The starting design was a nanobody directed at a putative endonuclease from Cyclonatronum proteinivorum, possibly a single domain of that protein. All structures and outcomes here were predicted by computation, and none was tested experimentally.

Target: MSSMKVSYVYIETNYDKSVFYTGVTSDIHKRHYQHQVGTYNGSSSKYHTKYLVWYDVFSPITEAIKFEKRLKRWRRS

Starting nanobody: QVQLVESGGGLVQAGGSLRLSCAASGSISSFYSVGWYRQAPGKQRELVAAILIGDMTLYADSVKGRFTLSRDNAKNTVYLQMNSLKPEDTAVYYCNVFYNRPYWGQGTQVTVSS

Backbone model:
Amino acid sequence: MSSMKVSYVYIETNYDKSVFYTGVTSDIHKRHYQHQVGTYNGSSSKYHTKYLVWYDVFSPITEAIKFEKRLKRWRRS
Amino acid sequence: QVQLVESGGGLVQAGGSLRLSCAASGSISSFYSVGWYRQAPGKQRELVAAILIGDMTLYADSVKGRFTLSRDNAKNTVYLQMNSLKPEDTAVYYCNVFYNRPYWGQGTQVTVSS
């Protein structure tokens, strides 16, 4: 065990599953709430995706970032 | 309210094959994602294979070409076909499904002897 800090890599989608958002966060519940309300730092409609469809936990954050990039490449293909 | 029951693990010689099954039951019958993870003693749990929403299938690099993930939605069951097994594949394999959060089975031991 080399670290006690964890990061989440996650995927959210809209109702009809036509748009996918992949992200990294240290607080999955807060981030999902931000997706649900569609607001970030007082700005409206920052997030268009409101359904959390997958996440996993990574440590350290560099492993989370590597996996996030891998997921984003898969989605483009 | 999801229960996952894994089966199909066991002891097998290197080069052999196993098929893992995971039956899901409970009040949730549709999942955004399904897959398998594994954890060897002294190592972190790692993703082995997953079917994510939109039919995107992921495999760990170490199992690509050897393992095949499939699902039978009518039976609410997920399968992992493991071919060309190596001693390095020895681990407890956990079924995982996702609806509003991840749900995990109790795990099934796979042991590959040389």

Residues are numbered sequentially along each chain, not by an antibody scheme. The binder lay across strands and a helical surface of the target. Its CDR1 residues Tyr32 and Ser33 and CDR3 residues Phe98 and Pro102 met the target strand running from Leu52 to Tyr55. CDR2 reached from target Lys17 and Phe20 to the helix bearing Arg70 and Trp74. In the framework, binder Arg45 and Asp61 formed salt bridges with target Asp56 and Arg70, respectively. Each substitution was made on the best design so far, the incumbent.

## Design 1: M56E

If the binder took on M56E, its engagement with the target was predicted to be impaired. Met56 in CDR2 had rested against target Trp74 and Arg75, whereas the glutamate variant found no reliable pose. A carboxylate probably suited this partly aromatic surface poorly, despite the nearby arginine.

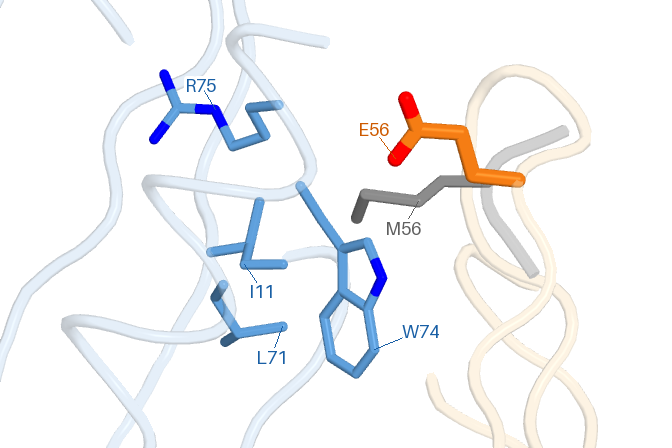
M56E laid onto the earlier pose near target Trp74 and Arg75, with the old side chain gray, the new one orange and target residues blue. In every panel, a dashed line is a polar contact in that particular model; some don't hold up in repeat predictions, and the text doesn't count them.

## Design 2: G54N

The G54N variant seemed, by prediction, to bind about as strongly as the incumbent. Gly54 in CDR2 had made no consistent contact. Asparagine hydrogen-bonded to the backbone of target Lys17 and leaned on Phe20, but binder Ser33 lost its bond to the target Val53 backbone. Gain and loss may have cancelled, and the starting design stayed.

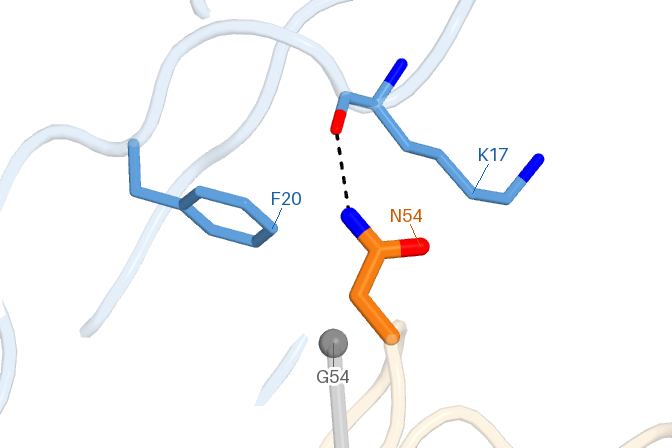
G54N beside target Lys17 and Phe20.

## Design 3: S33N

For S33N, the predicted outcome was a loss of affinity. Ser33 in CDR1 had bonded to the backbone of target Val53 while touching Trp54. With asparagine, no placement of the binder was convincing. Although also polar, the amide may have been too large to sit so near the strand.

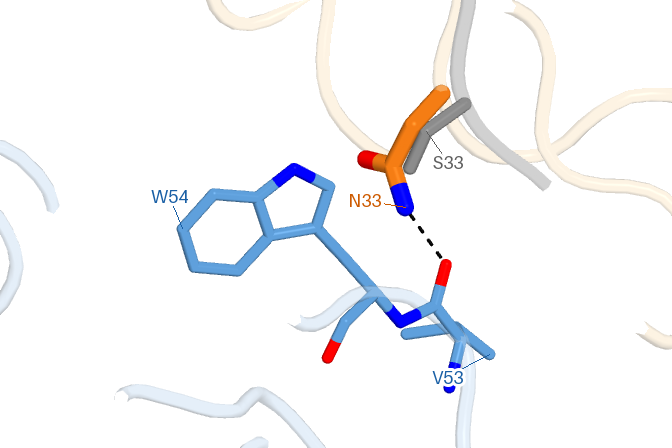
S33N beside target Val53 and Trp54.

## Design 4: M56R

When it came to M56R, predicted binding became far better. Like methionine, arginine lay against target Trp74, but it also hydrogen-bonded to the backbone of Trp74 and Arg75, and to Ser77. Its long stem and terminal donors probably suited an indole ring flanked by backbone carbonyls.

Neighbouring contacts shifted too. Binder Leu52 gained target Ile11 and Trp74, binder Ile53 exchanged Lys17 and Val53 for Trp74, and binder Tyr37 left target Asp56. This design became the incumbent.

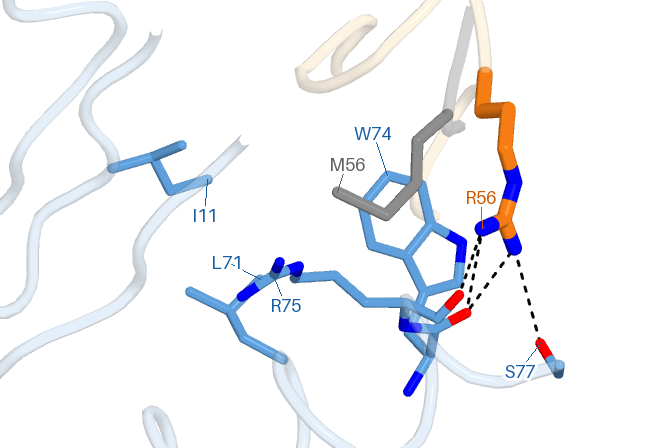
M56R among target Ile11, Leu71, Trp74, Arg75 and Ser77.

## Design 5: L58I

As a variant of the incumbent, L58I was predicted to be a far weaker binder. Leu58 in CDR2 had packed against target Trp74, but its isomer yielded no dependable pose. Isoleucine is similarly hydrophobic and branches closer to the backbone, so shape was the likely difficulty.

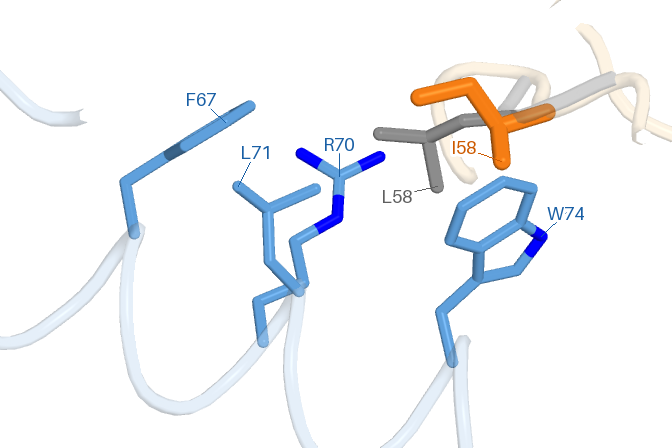
L58I laid onto the earlier pose near target Phe67, Arg70, Leu71 and Trp74.

## Design 6: L52D

With L52D, the binder's engagement was expected to be severely impaired. Its CDR2 residue Leu52 had nestled among target Ile11, Trp54 and Trp74, and the aspartate variant could not be placed with confidence. A short, charged side chain would presumably shed water there without replacing leucine's nonpolar contacts.

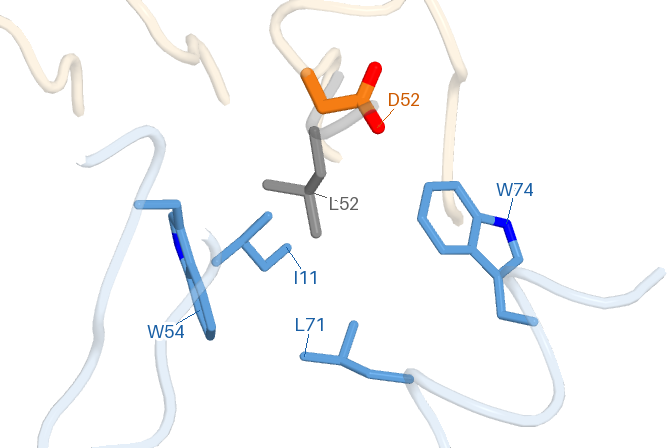
L52D laid onto the earlier pose near target Ile11, Trp54, Leu71 and Trp74.

## Design 7: P102L

The P102L variant appeared in the prediction to bind far less strongly than the incumbent. Pro102 in CDR3 had lain against target Tyr55, while leucine left the pose uncertain. Proline both fits well against aromatic rings and restrains the backbone, and either property may have mattered.

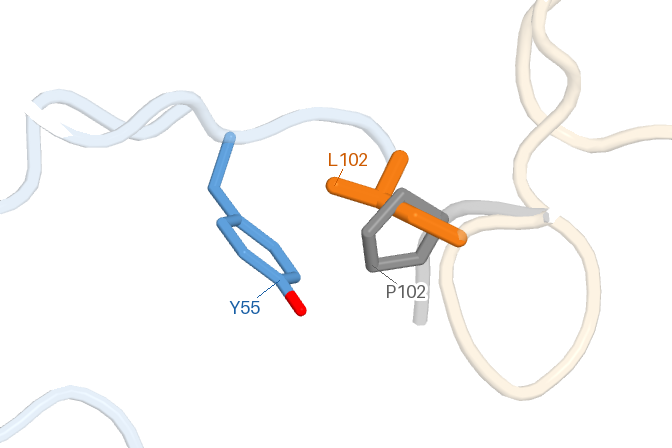
P102L beside target Tyr55.

## Design 8: G54N

For G54N, now on the Arg56 background, the predicted outcome was a gain of affinity. Gly54 had only grazed target Phe20. Asparagine again packed against that ring and bonded to the target Lys17 backbone, this time without costing binder Ser33 its hydrogen bond. That difference may explain why the same substitution now helped. M56R/G54N became the incumbent.

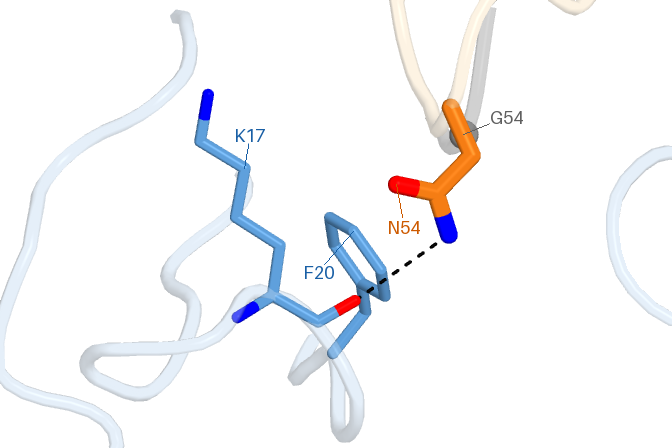
G54N beside target Lys17 and Phe20.

## Design 9: Y99D

As for Y99D, computed binding stayed about where it was. Neither tyrosine nor aspartate at this CDR3 position kept a steady hold on the target, which probably explains why so large a chemical change was tolerated. It was not carried forward.

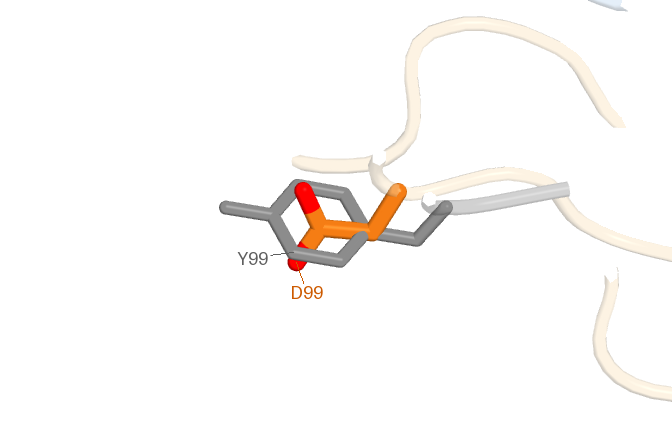
Y99D, with no target residue close enough to be drawn.

## Design 10: R101K

As a variant of the incumbent, R101K was predicted to be a roughly equally effective binder. Arg101 in CDR3 merely brushed target Tyr55, as did lysine. The charge was conserved and little packing seemed at stake. Arginine was retained.

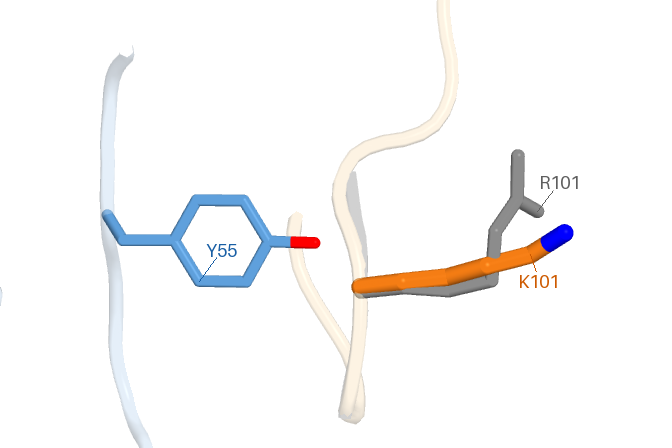
R101K near target Tyr55.

## Design 11: P102L

When the M56R/G54N binder took on P102L, its predicted engagement was greatly impaired. Once more, a proline resting on target Tyr55 gave way to a variant without a credible pose. The added CDR2 contacts apparently could not compensate for this change in CDR3.

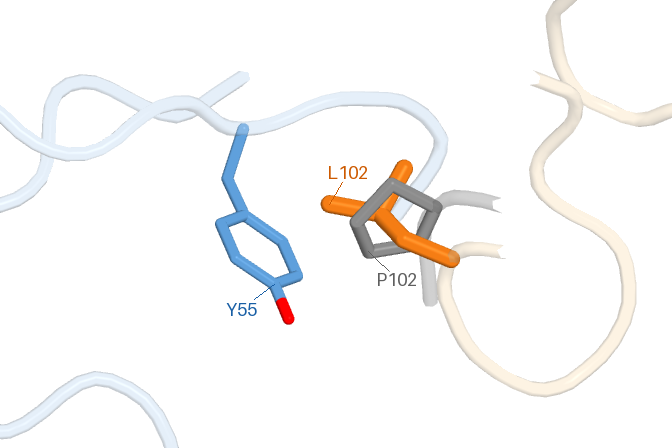
P102L next to target Tyr55.

## Design 12: L52T

The modelled L52T variant seemed to bind far less strongly than the incumbent. Binder Leu52 had linked target Ile11, Trp54 and Trp74, and threonine gave no trustworthy arrangement. Since threonine is neutral, charge alone was unlikely to explain the earlier aspartate result. Both replacements lacked leucine's nonpolar reach.

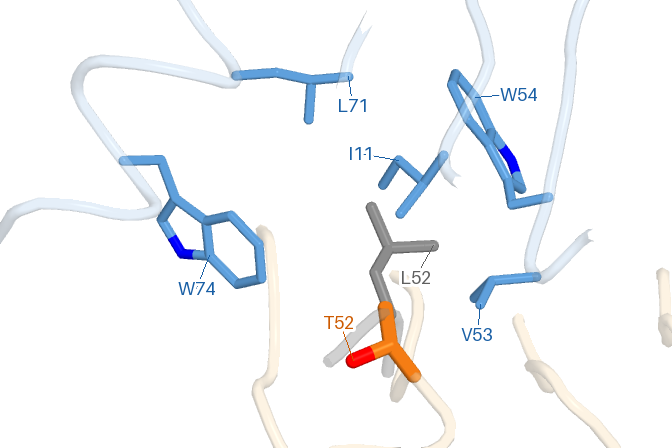
L52T laid onto the earlier pose near target Ile11, Val53, Trp54, Leu71 and Trp74.

## Design 13: I53F

For I53F, the computed outcome was a loss of affinity. Ile53 in CDR2 had touched target Ile11, Phe20, Trp74 and Arg75, of which phenylalanine kept only Phe20. Binder Asn54 also lost its hold on Lys17 and Phe20, although binder Asp61 regained its salt bridge with target Arg70. The larger, rigid ring may have displaced the loop.

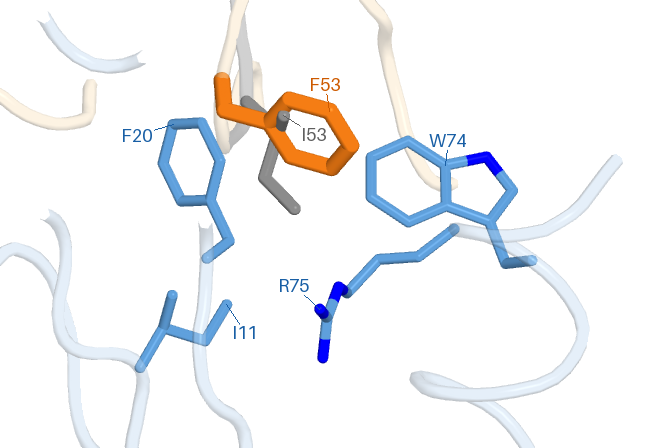
I53F with target Ile11, Phe20, Trp74 and Arg75.

## Design 14: S33F

When it came to S33F, predicted binding became far worse. Phenylalanine packed against target Trp54 but gave up serine's bond to the Val53 backbone. Binder Leu52 lost Trp54, and binder Arg56 lost its bond to the Trp74 backbone, while framework Leu47 gained target Phe67. Together with S33N, this suggested little room at position 33.

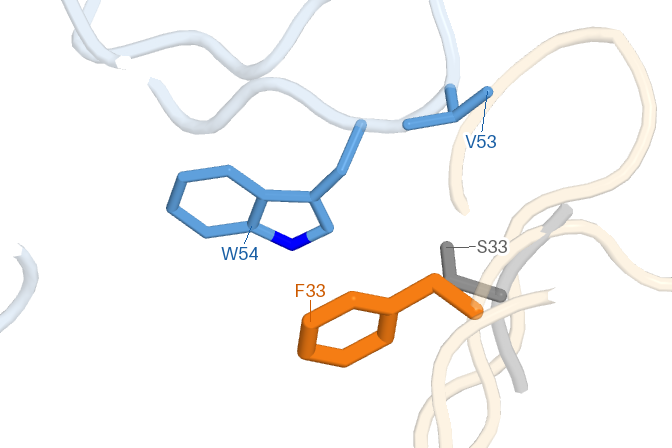
S33F beside target Val53 and Trp54.

## Design 15: F98W

As a variant of the incumbent, F98W was expected to be a far weaker binder. Both rings at this CDR3 position covered target Leu52, Val53, Trp54 and Tyr55, so the local contacts did not explain the result. Elsewhere, binder Asn54 lost Lys17 and Phe20, and binder Pro102 lost Tyr55. The bulkier indole may have shifted the binder, at a cost not repaid by Tyr32 reaching target Thr13 or Asp61 pairing with target Arg70.

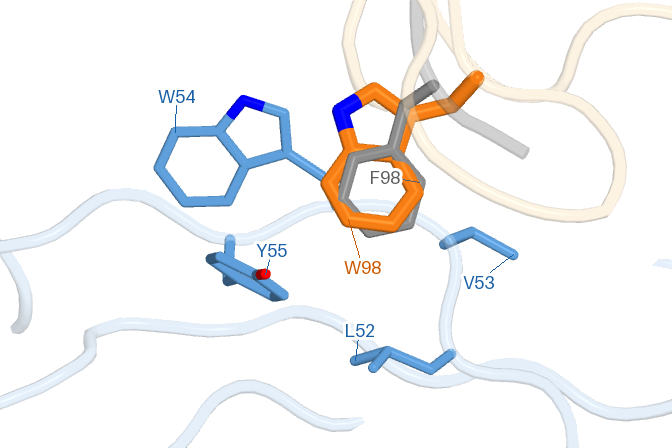
F98W against target Leu52, Val53, Trp54 and Tyr55.

## Design 16: R56N

If the binder took on R56N, its engagement was predicted to be impaired. Asparagine still touched target Trp74 but lacked arginine's bonds to the backbone of Trp74 and Arg75. Its amide can donate hydrogen bonds, but was probably too short to reach these partners.

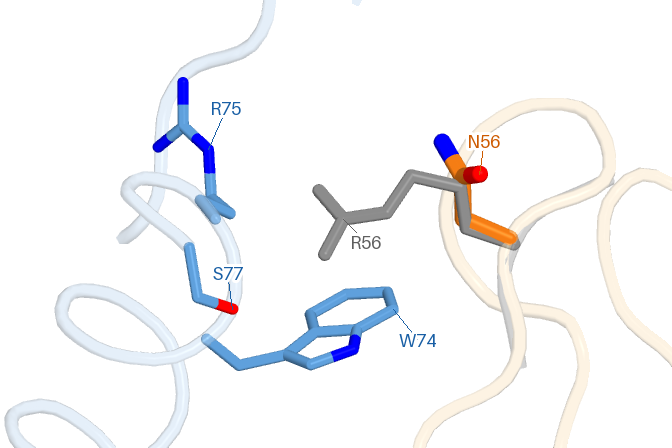
R56N near target Trp74, Arg75 and Ser77.

## What the predictions favored

The best design overall was M56R/G54N. It was predicted to bind far better than the starting design, although its modelled interface was only moderately certain.

Final nanobody: QVQLVESGGGLVQAGGSLRLSCAASGSISSFYSVGWYRQAPGKQRELVAAILINDRTLYADSVKGRFTLSRDNAKNTVYLQMNSLKPEDTAVYYCNVFYNRPYWGQGTQVTVSS

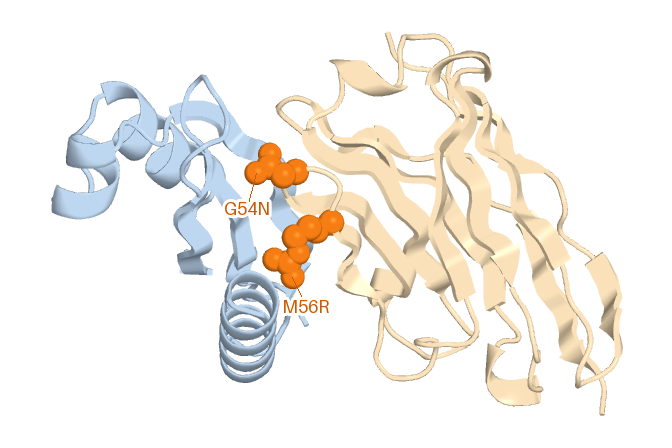
The whole final complex, with the target pale blue, the binder pale orange and side chains that differ from the start as orange spheres.

The predictions favored a CDR2 fitted closely around target Trp74. Binder Leu52, Ile53 and Leu58 supplied aliphatic packing, while the backbones of Thr57 and Tyr59 bonded to target Trp74 and Arg70, respectively. Position 56 did best with arginine, a long donor able to reach the target backbone. Asparagine at 54 added a bond to target Lys17, with a benefit seen only alongside Arg56.

Along the target strand, the predictions favored a small serine at binder position 33, phenylalanine at 98 and proline at 102. Positions 99 and 101 tolerated the substitutions tried. The changes to avoid were short polar residues at 52, an acid or short amide at 56, branching near the backbone at 58, leucine at 102, and extra bulk at 33, 53 or 98.